# Swapping side chains in a minibinder against a Colletotrichum DUF7708 protein

A phenylalanine, flanked by acidic residues along one helix, marked this site on a DUF7708 domain-containing protein from Colletotrichum. An 88-residue helical minibinder lay across it. Every structure and binding effect described here came from computation, not experiment.

Target sequence: MNPSSQSNAGFQRAATKFKQSISKTLWDQFACDSNSLSSLNIEIKAIQKSHGEKGSLRNMARLGKFIEAMSQFGKVIEVFVNASEFVCFVWGPMKFLLGVAKTHLDTFDKLLDAYDQIGSAIPGHLLHKDMFREHQNLKVILEDYYSDVLQFHAEALKVLGRSR

Starting binder: EEADFESREEFFAILEALARLAKKYDPELFYRFERLEFRFYLFYFFLELAEDRGDPDGPADLYRLLHELEDEFERLLDELERKVRRRR

In silico complex, binder last:
């Protein structure tokens, strides 16, 4: 055991807390990573087409900052962890939530605005290669951001799940 | 108690002002204030969503989150006060 060199402990703690916050069925669905970003993009296009056919086209550009930020996040954390094991809990829940919300346009707009704010809040200047040379707090900042995104997903799943 | 703030907008303006003050003293403290502002935004997003859906279970989870955010806000204010005092 290498406690002083355990590089994925913070990311794993966030993922474990997320697992404990959602149903086993949902966790198993999200943990099964089969091109989850590609699958998300396909779903986004399908939603846009469906809304267009019903005359209720929504501005989906509000997702762009978040998708770009989390794609770069995945590349950056690869230094510490196998990114695919962790970003699946970003892409999978996002796809699920968009799919659940797509028939409720007011909720859908609020969800899009939330992702726009989340993507705008990420410290983008910390997600490029120059920051690798100043690593003192980078891992902690990335772990904090990941934890916040997962907390958002867990709470959104509770609200939109309506199991009661 | 949030009765001192006229509106949500006023509260966020205060958070932004505190972040700008913190930036003068400590880049890490600036980051923590920025993150706190973001987390409060998410709290209000879920509050609105719960109100719109009429979810009776939503308030309990949100009260827990709010207490966590208030505790962090108090910690950051204490740290900022210490850093300002050291600069005299």
């Amino acid at each position: 055991m290498n406690p002083s060199s355990q590089s994925n402990a913070g990311f794993q703690r966030a993922a474990t807390k997320f697992k404990q916050s959602i149903s086993k069925t949902l966790w198993d669905q999200f943990a099964c990573d089969s091109n989850s970003l590609s699958s998300l993009n396909i779903e986004i296009k399908a939603i846009q087409k469906s809304h267009g056919e019903k005359g209720s086209l929504r501005n989906m550009a509000r997702l762009g900052k978040f998708i770009e930020a989390m794609s770069q996040f995945g590349k950056v954390i690869e230094v510490f962890v196998n990114a695919s094991e962790f970003v699946c809990f970003v892409w999978g829940p996002m796809k699920f939530l968009l799919g659940v919300a797509k028939t409720h346009l007011d909720t859908f707009d609020k969800l899009l605005d939330a992702y726009d704010q989340i993507g705008s809040a990420i410290p983008g200047h910390l997600l490029h290669k120059d920051m690798f040379r100043e690593h003192q707090n980078l891992k902690v900042i990335l772990e904090d951001y990941y934890s916040d995104v997962l907390q958002f997903h867990a709470e959104a799943l509770k609200v939109l799940g309506r199991s009661r | 108690e949030e009765a001192d703030f006229e509106s949500r907008e006023e509260f966020f303006a205060i958070l932004e002002a505190l972040a700008r003050l913190a930036k003068k003293y400590d880049p890490e403290l600036f980051y923590r204030f920025e993150r706190l502002e973001f987390r409060f935004y998410l709290f209000y997003f879920f509050l609105e969503l719960a109100e719109d859906r009429g979810d009776p279970d939503g308030p309990a989870d949100l009260y827990r989150l709010l207490h966590e955010l208030e505790d962090e806000f108090e910690r950051l204010l204490d740290e900022l006060e210490r850093k300002v005092r050291r600069r005299r």

Below, residues numbered above 100 belong to the target, and all others to the binder. The binder's second helix ran from the target's I141, past the phenylalanine F152, to L160. Each variant was built on the best design so far, the current lead, and compared with it.

## F to E at position 46

F46, on the second helix, rested against the target's F152, E155 and A156. One would expect the glutamate variant to bind more weakly than the starting design. It could not be placed reliably on the target, but a negative charge probably suited neither the nonpolar surface nor E155.

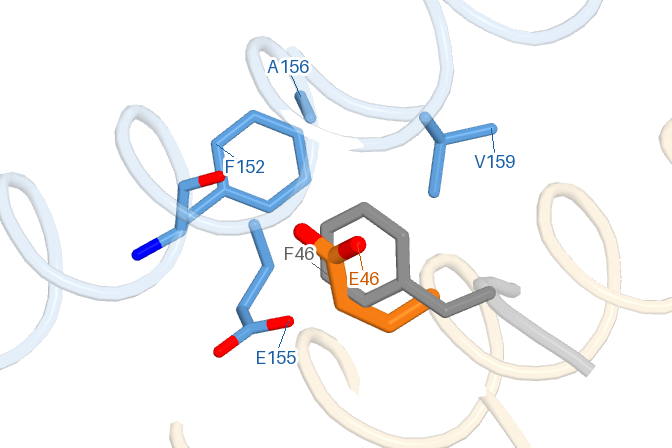
F to E at position 46 near F152, E155 and A156, with the old side chain gray, the new one orange and target residues blue. Each close-up shows one of several predicted models, with close polar atoms joined by dashes; a bond that most other predictions lack is treated as absent in the text.

## R to F at position 53, D to R at position 57

R53 touched V159 and L160 and hydrogen-bonded to the V159 backbone, while D57, on the third helix, had no lasting partner. In this variant, predicted recognition of the target was intact. F53 traded the hydrogen bond for wider contact reaching T107 and S163, but R57 sat near the positive K158 and R162. Gains and costs may have cancelled.

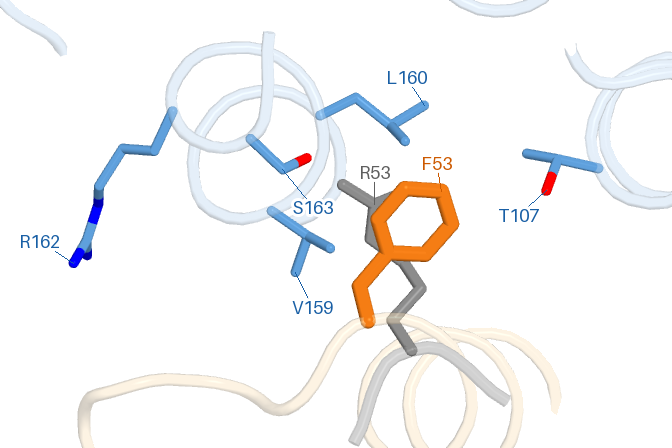
R to F at position 53, with T107, V159, L160 and S163.

## R to A at position 39, D to S at position 52

On the second helix, R39 grazed D148 and Q151, and D52 formed a salt bridge with K110. The computed verdict was a severely impaired binder. No trustworthy complex emerged. Both swaps removed a charge complementary to the nearby target surface, so either could have been responsible.

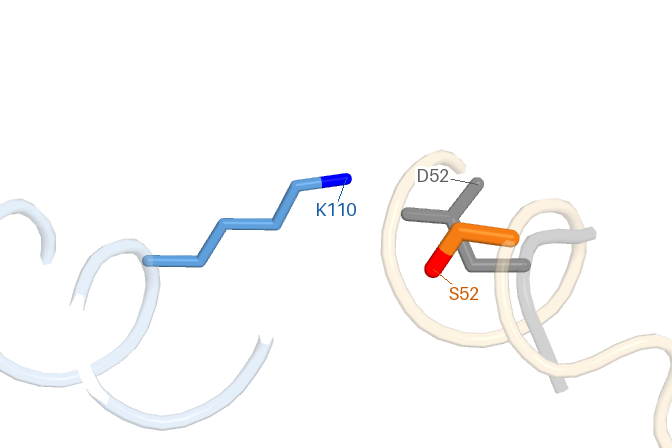
D to S at position 52, beside K110.

## D to N at position 57, L to I at position 65

On the third helix, D57 had no regular contact and L65 only brushed Q151. With both swaps, recognition was predicted to continue essentially unaltered. N57 skimmed R162, I65 leaned on E155, and P27 met M131, apparently all too peripheral to matter.

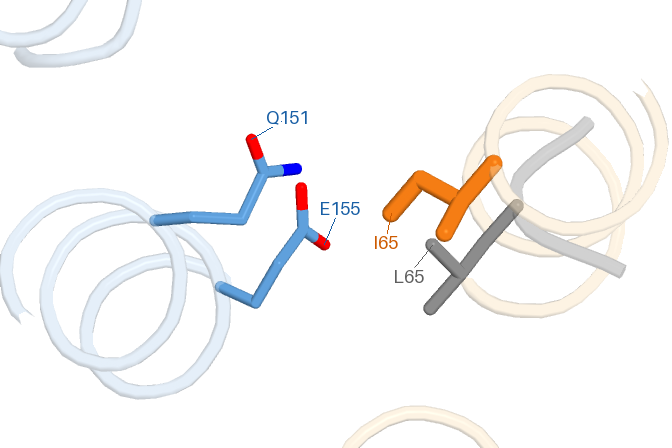
L to I at position 65, with Q151 and E155.

## F to L at position 46

The ring of F46 lay against F152, E155 and A156. With leucine there, one would expect tighter binding, and this variant became the current lead. L46 kept the same partners, while F38 gained Y145 and L42 gained D148. A smaller hydrophobic side chain probably let the helix settle more closely.

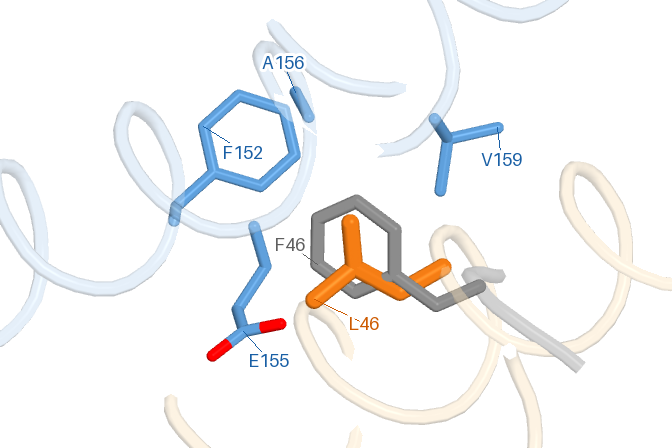
F to L at position 46, with F152, E155 and A156.

## R to Y at position 35, L to V at position 42

On the second helix, R35 formed salt bridges with D144 and D148, and L42 nestled against I118, D148 and F152. Predicted recognition of the target was far poorer in this variant. Its position on the target was uncertain, leaving lost charge pairing and valine's shorter reach as plausible causes.

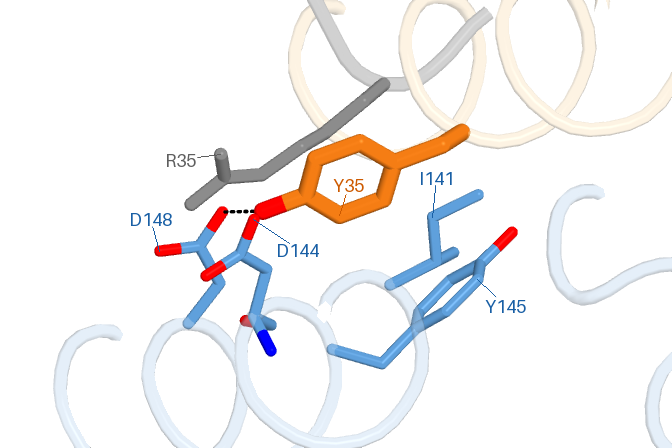
R to Y at position 35, with D144, Y145 and D148.

## L to W at position 46, D to N at position 55

L46 contacted F152, E155 and A156, and D55, in the following loop, paired with R162. The prediction was a badly impaired binder. No dependable structure resulted. Tryptophan may have been too bulky, although the loop lost its charge at the same time.

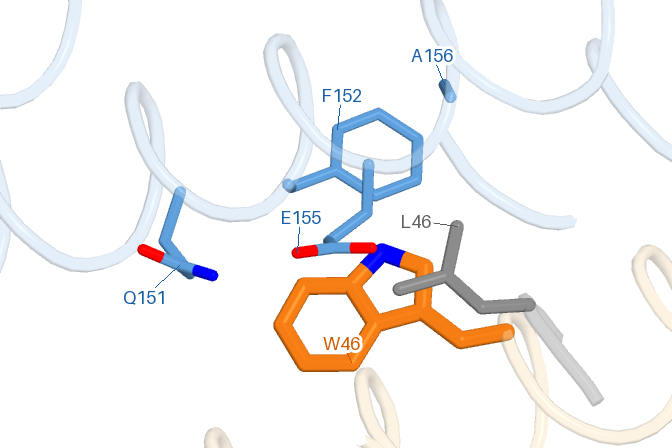
L to W at position 46, with F152, E155 and A156.

## R to Y at position 35, L to H at position 65

R35 paired with D144 and D148, while L65 lightly touched Q151. With these swaps, recognition was expected to deteriorate sharply. The binder shifted, placing Y35 against P123, I141 and Y145 and H65 just within reach of D148. Y31 lost its hydrogen bond to D144. Both variants carrying Y35 fared badly, suggesting that the acidic patch needed arginine, though neither isolated that swap.

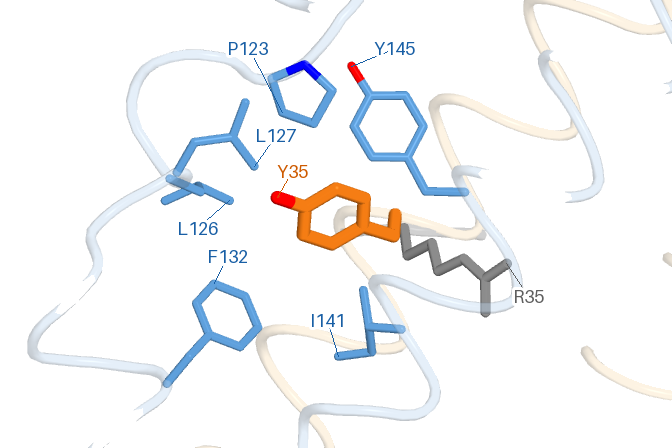
R to Y at position 35 near P123, I141 and Y145, with the old binder laid onto the new pose.

## L to Y at position 42

L42 sat among I118, D148 and F152. One would expect the tyrosine variant to bind more weakly than the current lead. Y42 hydrogen-bonded to Q151 and still touched F152, but left I118, and L46 lost F152. The new bond apparently could not repay the disturbed hydrophobic packing.

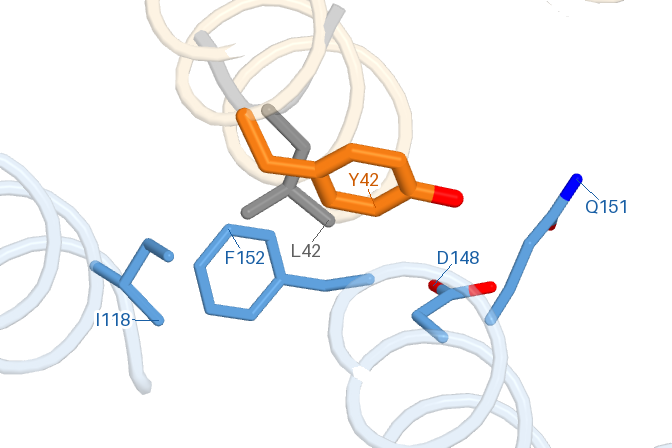
L to Y at position 42, with I118, Q151 and F152.

## E to S at position 34, F to W at position 38

On the second helix, E34 grazed H125 and Y145, while F38 contacted I118, A121, I122, Y145 and D148. In this variant, modelled recognition was preserved. S34 found no partner, W38 kept most of the old ring's neighbors, and R39 hydrogen-bonded to Q151. There seemed to be room for a larger aromatic.

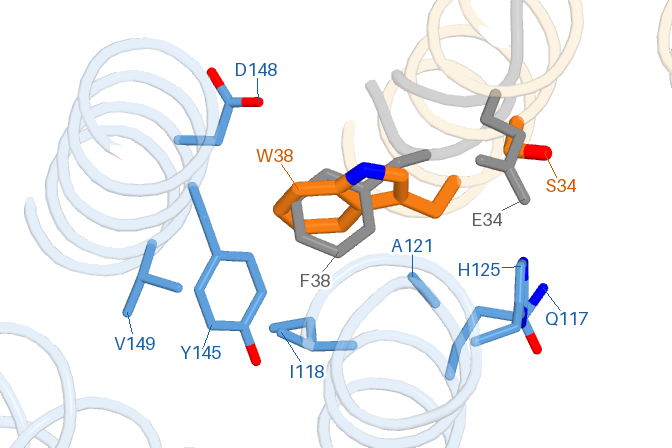
F to W at position 38 and E to S at position 34, with I118, A121, H125 and Y145.

## D to A at position 55

D55 reached from its loop to form a salt bridge with R162. The computed verdict was an equivalent binder. A55 made no lasting contact, so the bridge appeared dispensable. In hindsight, this made tryptophan the likelier culprit when positions 46 and 55 changed together.

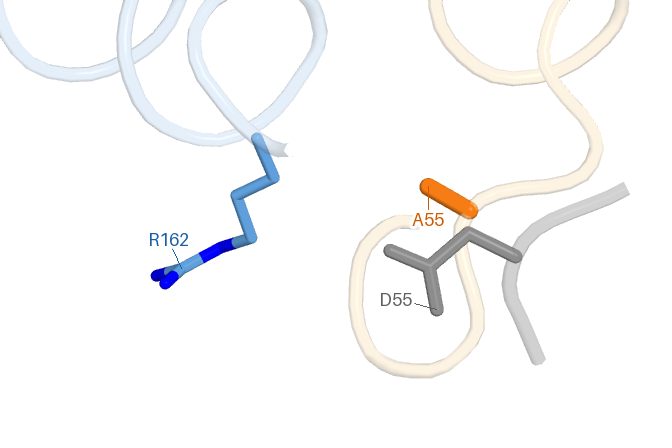
D to A at position 55, beside R162.

## Y to V at position 31, R to F at position 53

Early in the second helix, Y31 touched I141 and hydrogen-bonded to D144. At its far end, R53 now only skimmed V159, L160 and R162. With both swaps, recognition was predicted to improve, and the variant became the current lead.

V31 met L126 and I141, and F53 covered T107, V159 and L160, placing nonpolar groups on largely nonpolar surfaces. E34 gained a hydrogen bond to H125, and R35 gained contact and a backbone hydrogen bond with Y145. Neither swap could be credited alone.

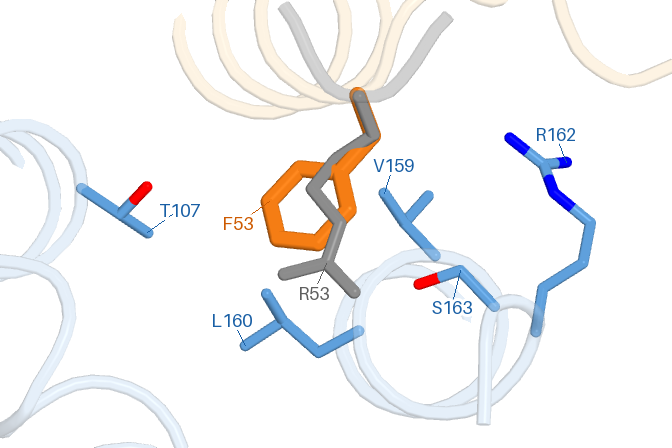
R to F at position 53, with T107, V159 and L160.

## L to F at position 42, F to L at position 45

L42 touched I118, D148 and F152, and F45, a turn along, spanned K110, L111, A114 and F152. One would expect this variant to bind much more weakly. F42 added V149, but L45 reached only A114 and I118, and E34, F38 and Y41 each lost contact with a neighbor. Shape apparently mattered even with the same residue types present.

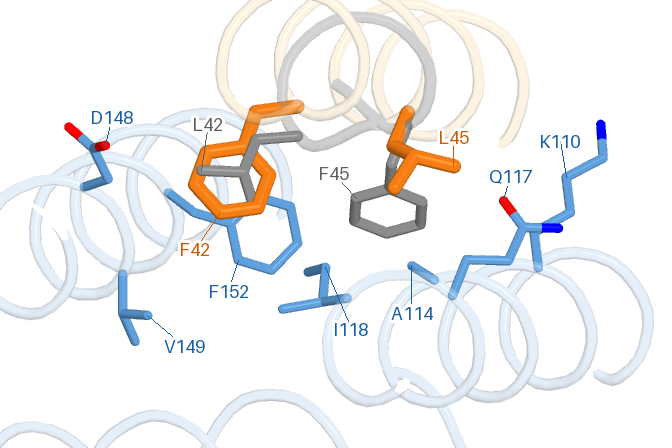
L to F at position 42 and F to L at position 45, with K110, A114, I118 and F152.

## V to L at position 31, E to R at position 48

V31 lay against L126 and I141, and E48, also on the second helix, against K110. Predicted recognition held steady in this variant. L31 moved to H135, and R48 kept only faint contact with the like-charged K110. E34 gained P123 while Y41 lost Q117, changes that may have balanced out.

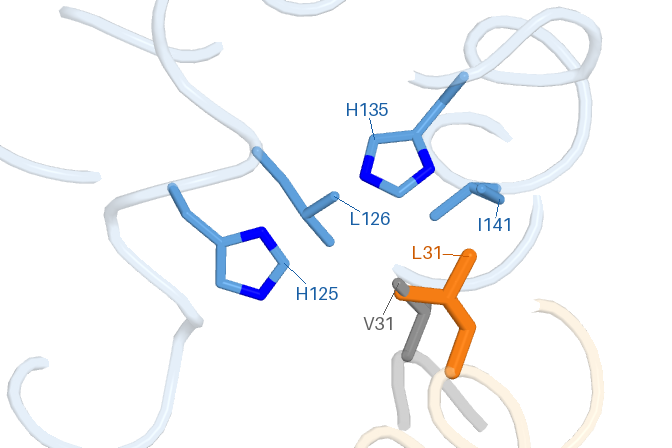
V to L at position 31, with L126, H135 and I141.

## R to Q at position 8, E to R at position 28

R8, on the first helix, had no target partner, while E28, on the second, hydrogen-bonded to N137. The prediction was a binder on a par with the current lead. Neither new residue engaged the target, suggesting that this edge hydrogen bond contributed little.

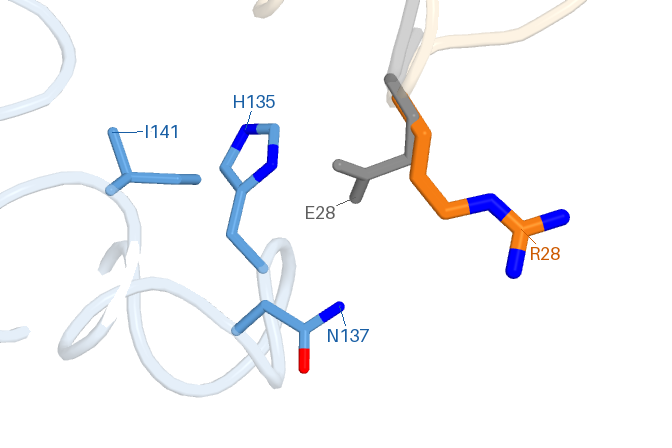
E to R at position 28, with H135, N137 and I141.

## Y to I at position 41, L to Y at position 62

Y41, on the second helix, touched Q117 and A121, while L62, on the third, made no consistent contact. With these swaps, recognition was expected to improve, and the variant became the current lead. I41 met Q117 and the hydrophobic I118, while Y62 lay against E155 and hydrogen-bonded to it. F30 also gained H125, and F43 gained Q151. Either swap, or both, could have improved the fit.

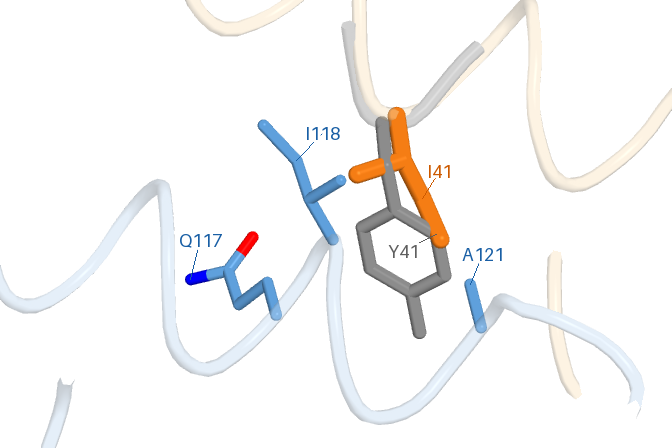
Y to I at position 41, with Q117, I118 and A121.

## E to V at position 34, H to D at position 67

E34 rested on H125 and hydrogen-bonded to it, while H67, on the third helix, had no partner. One would expect this variant to bind more weakly. V34 merely brushed Y145, D67 stayed free, R35 lost packing against Y145, and F38 lost A121. The missing H125 bond was a plausible cause. Serine had been tolerated at position 34, but before that bond formed.

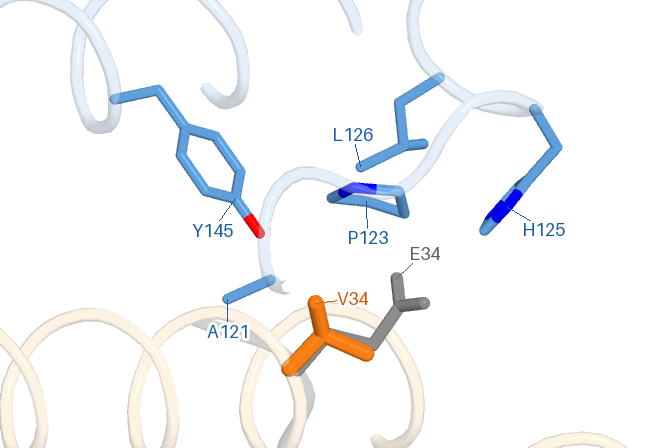
E to V at position 34, with H125 and Y145.

## V to M at position 31, E to V at position 34

V31 contacted I141, and E34 held H125. In this variant, predicted recognition was much poorer. M31 spread across H125, L126 and I141, V34 met P123, and R35 lost both its packing and its backbone hydrogen bond with Y145. Both V34 variants loosened that contact, although methionine may have added to the loss here.

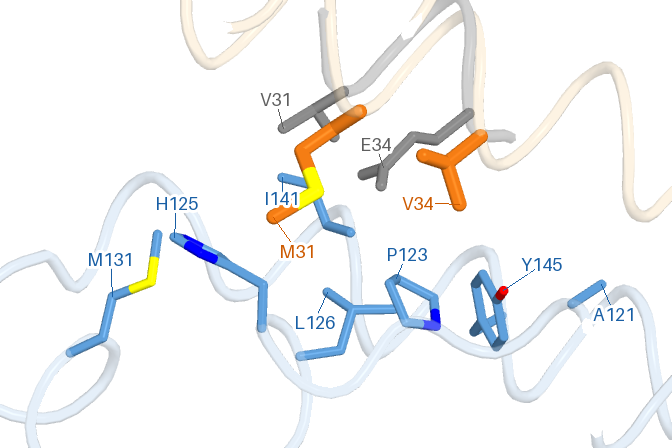
V to M at position 31 and E to V at position 34, with P123, H125, I141 and Y145.

## The final design

The best design carried F to L at position 46, Y to V at 31, R to F at 53, Y to I at 41 and L to Y at 62. It was predicted to bind far better than the starting design, with a confidently modelled interface.

Final binder: EEADFESREEFFAILEALARLAKKYDPELFVRFERLEFRFILFYFLLELAEDFGDPDGPADYYRLLHELEDEFERLLDELERKVRRRR

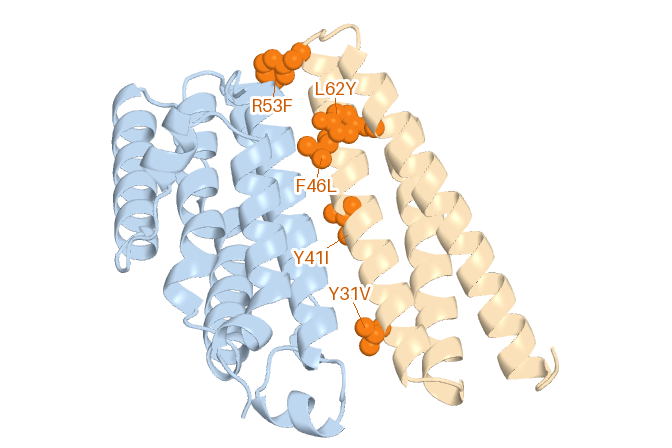
The final complex, with the target pale blue, the binder pale orange and side chains differing from the start as orange spheres.

## What this target wants

The predictions favored a closely fitted hydrophobic stripe on the binder's second helix: an aromatic at 38 over I118 and A121, and L42, F45 and L46 around F152. L49 and F53 extended it over V159 and L160, with compact V31 against I141 and I41 against I118, although the swaps at 31, 41 and 53 were only tested in pairs.

Around that stripe, the models favored R35 facing D144 and D148, E34 bonded to H125, and Y62 bonded to E155. Keeping R39 near D148 and D52 near K110 looked prudent, whereas the polar contacts at 28 and 55 seemed optional.

The predictions argued against charge or great bulk at 46, aromatics at 42, tyrosine at 35 and valine at 34. New contacts were of little predicted benefit when they came at the cost of established ones.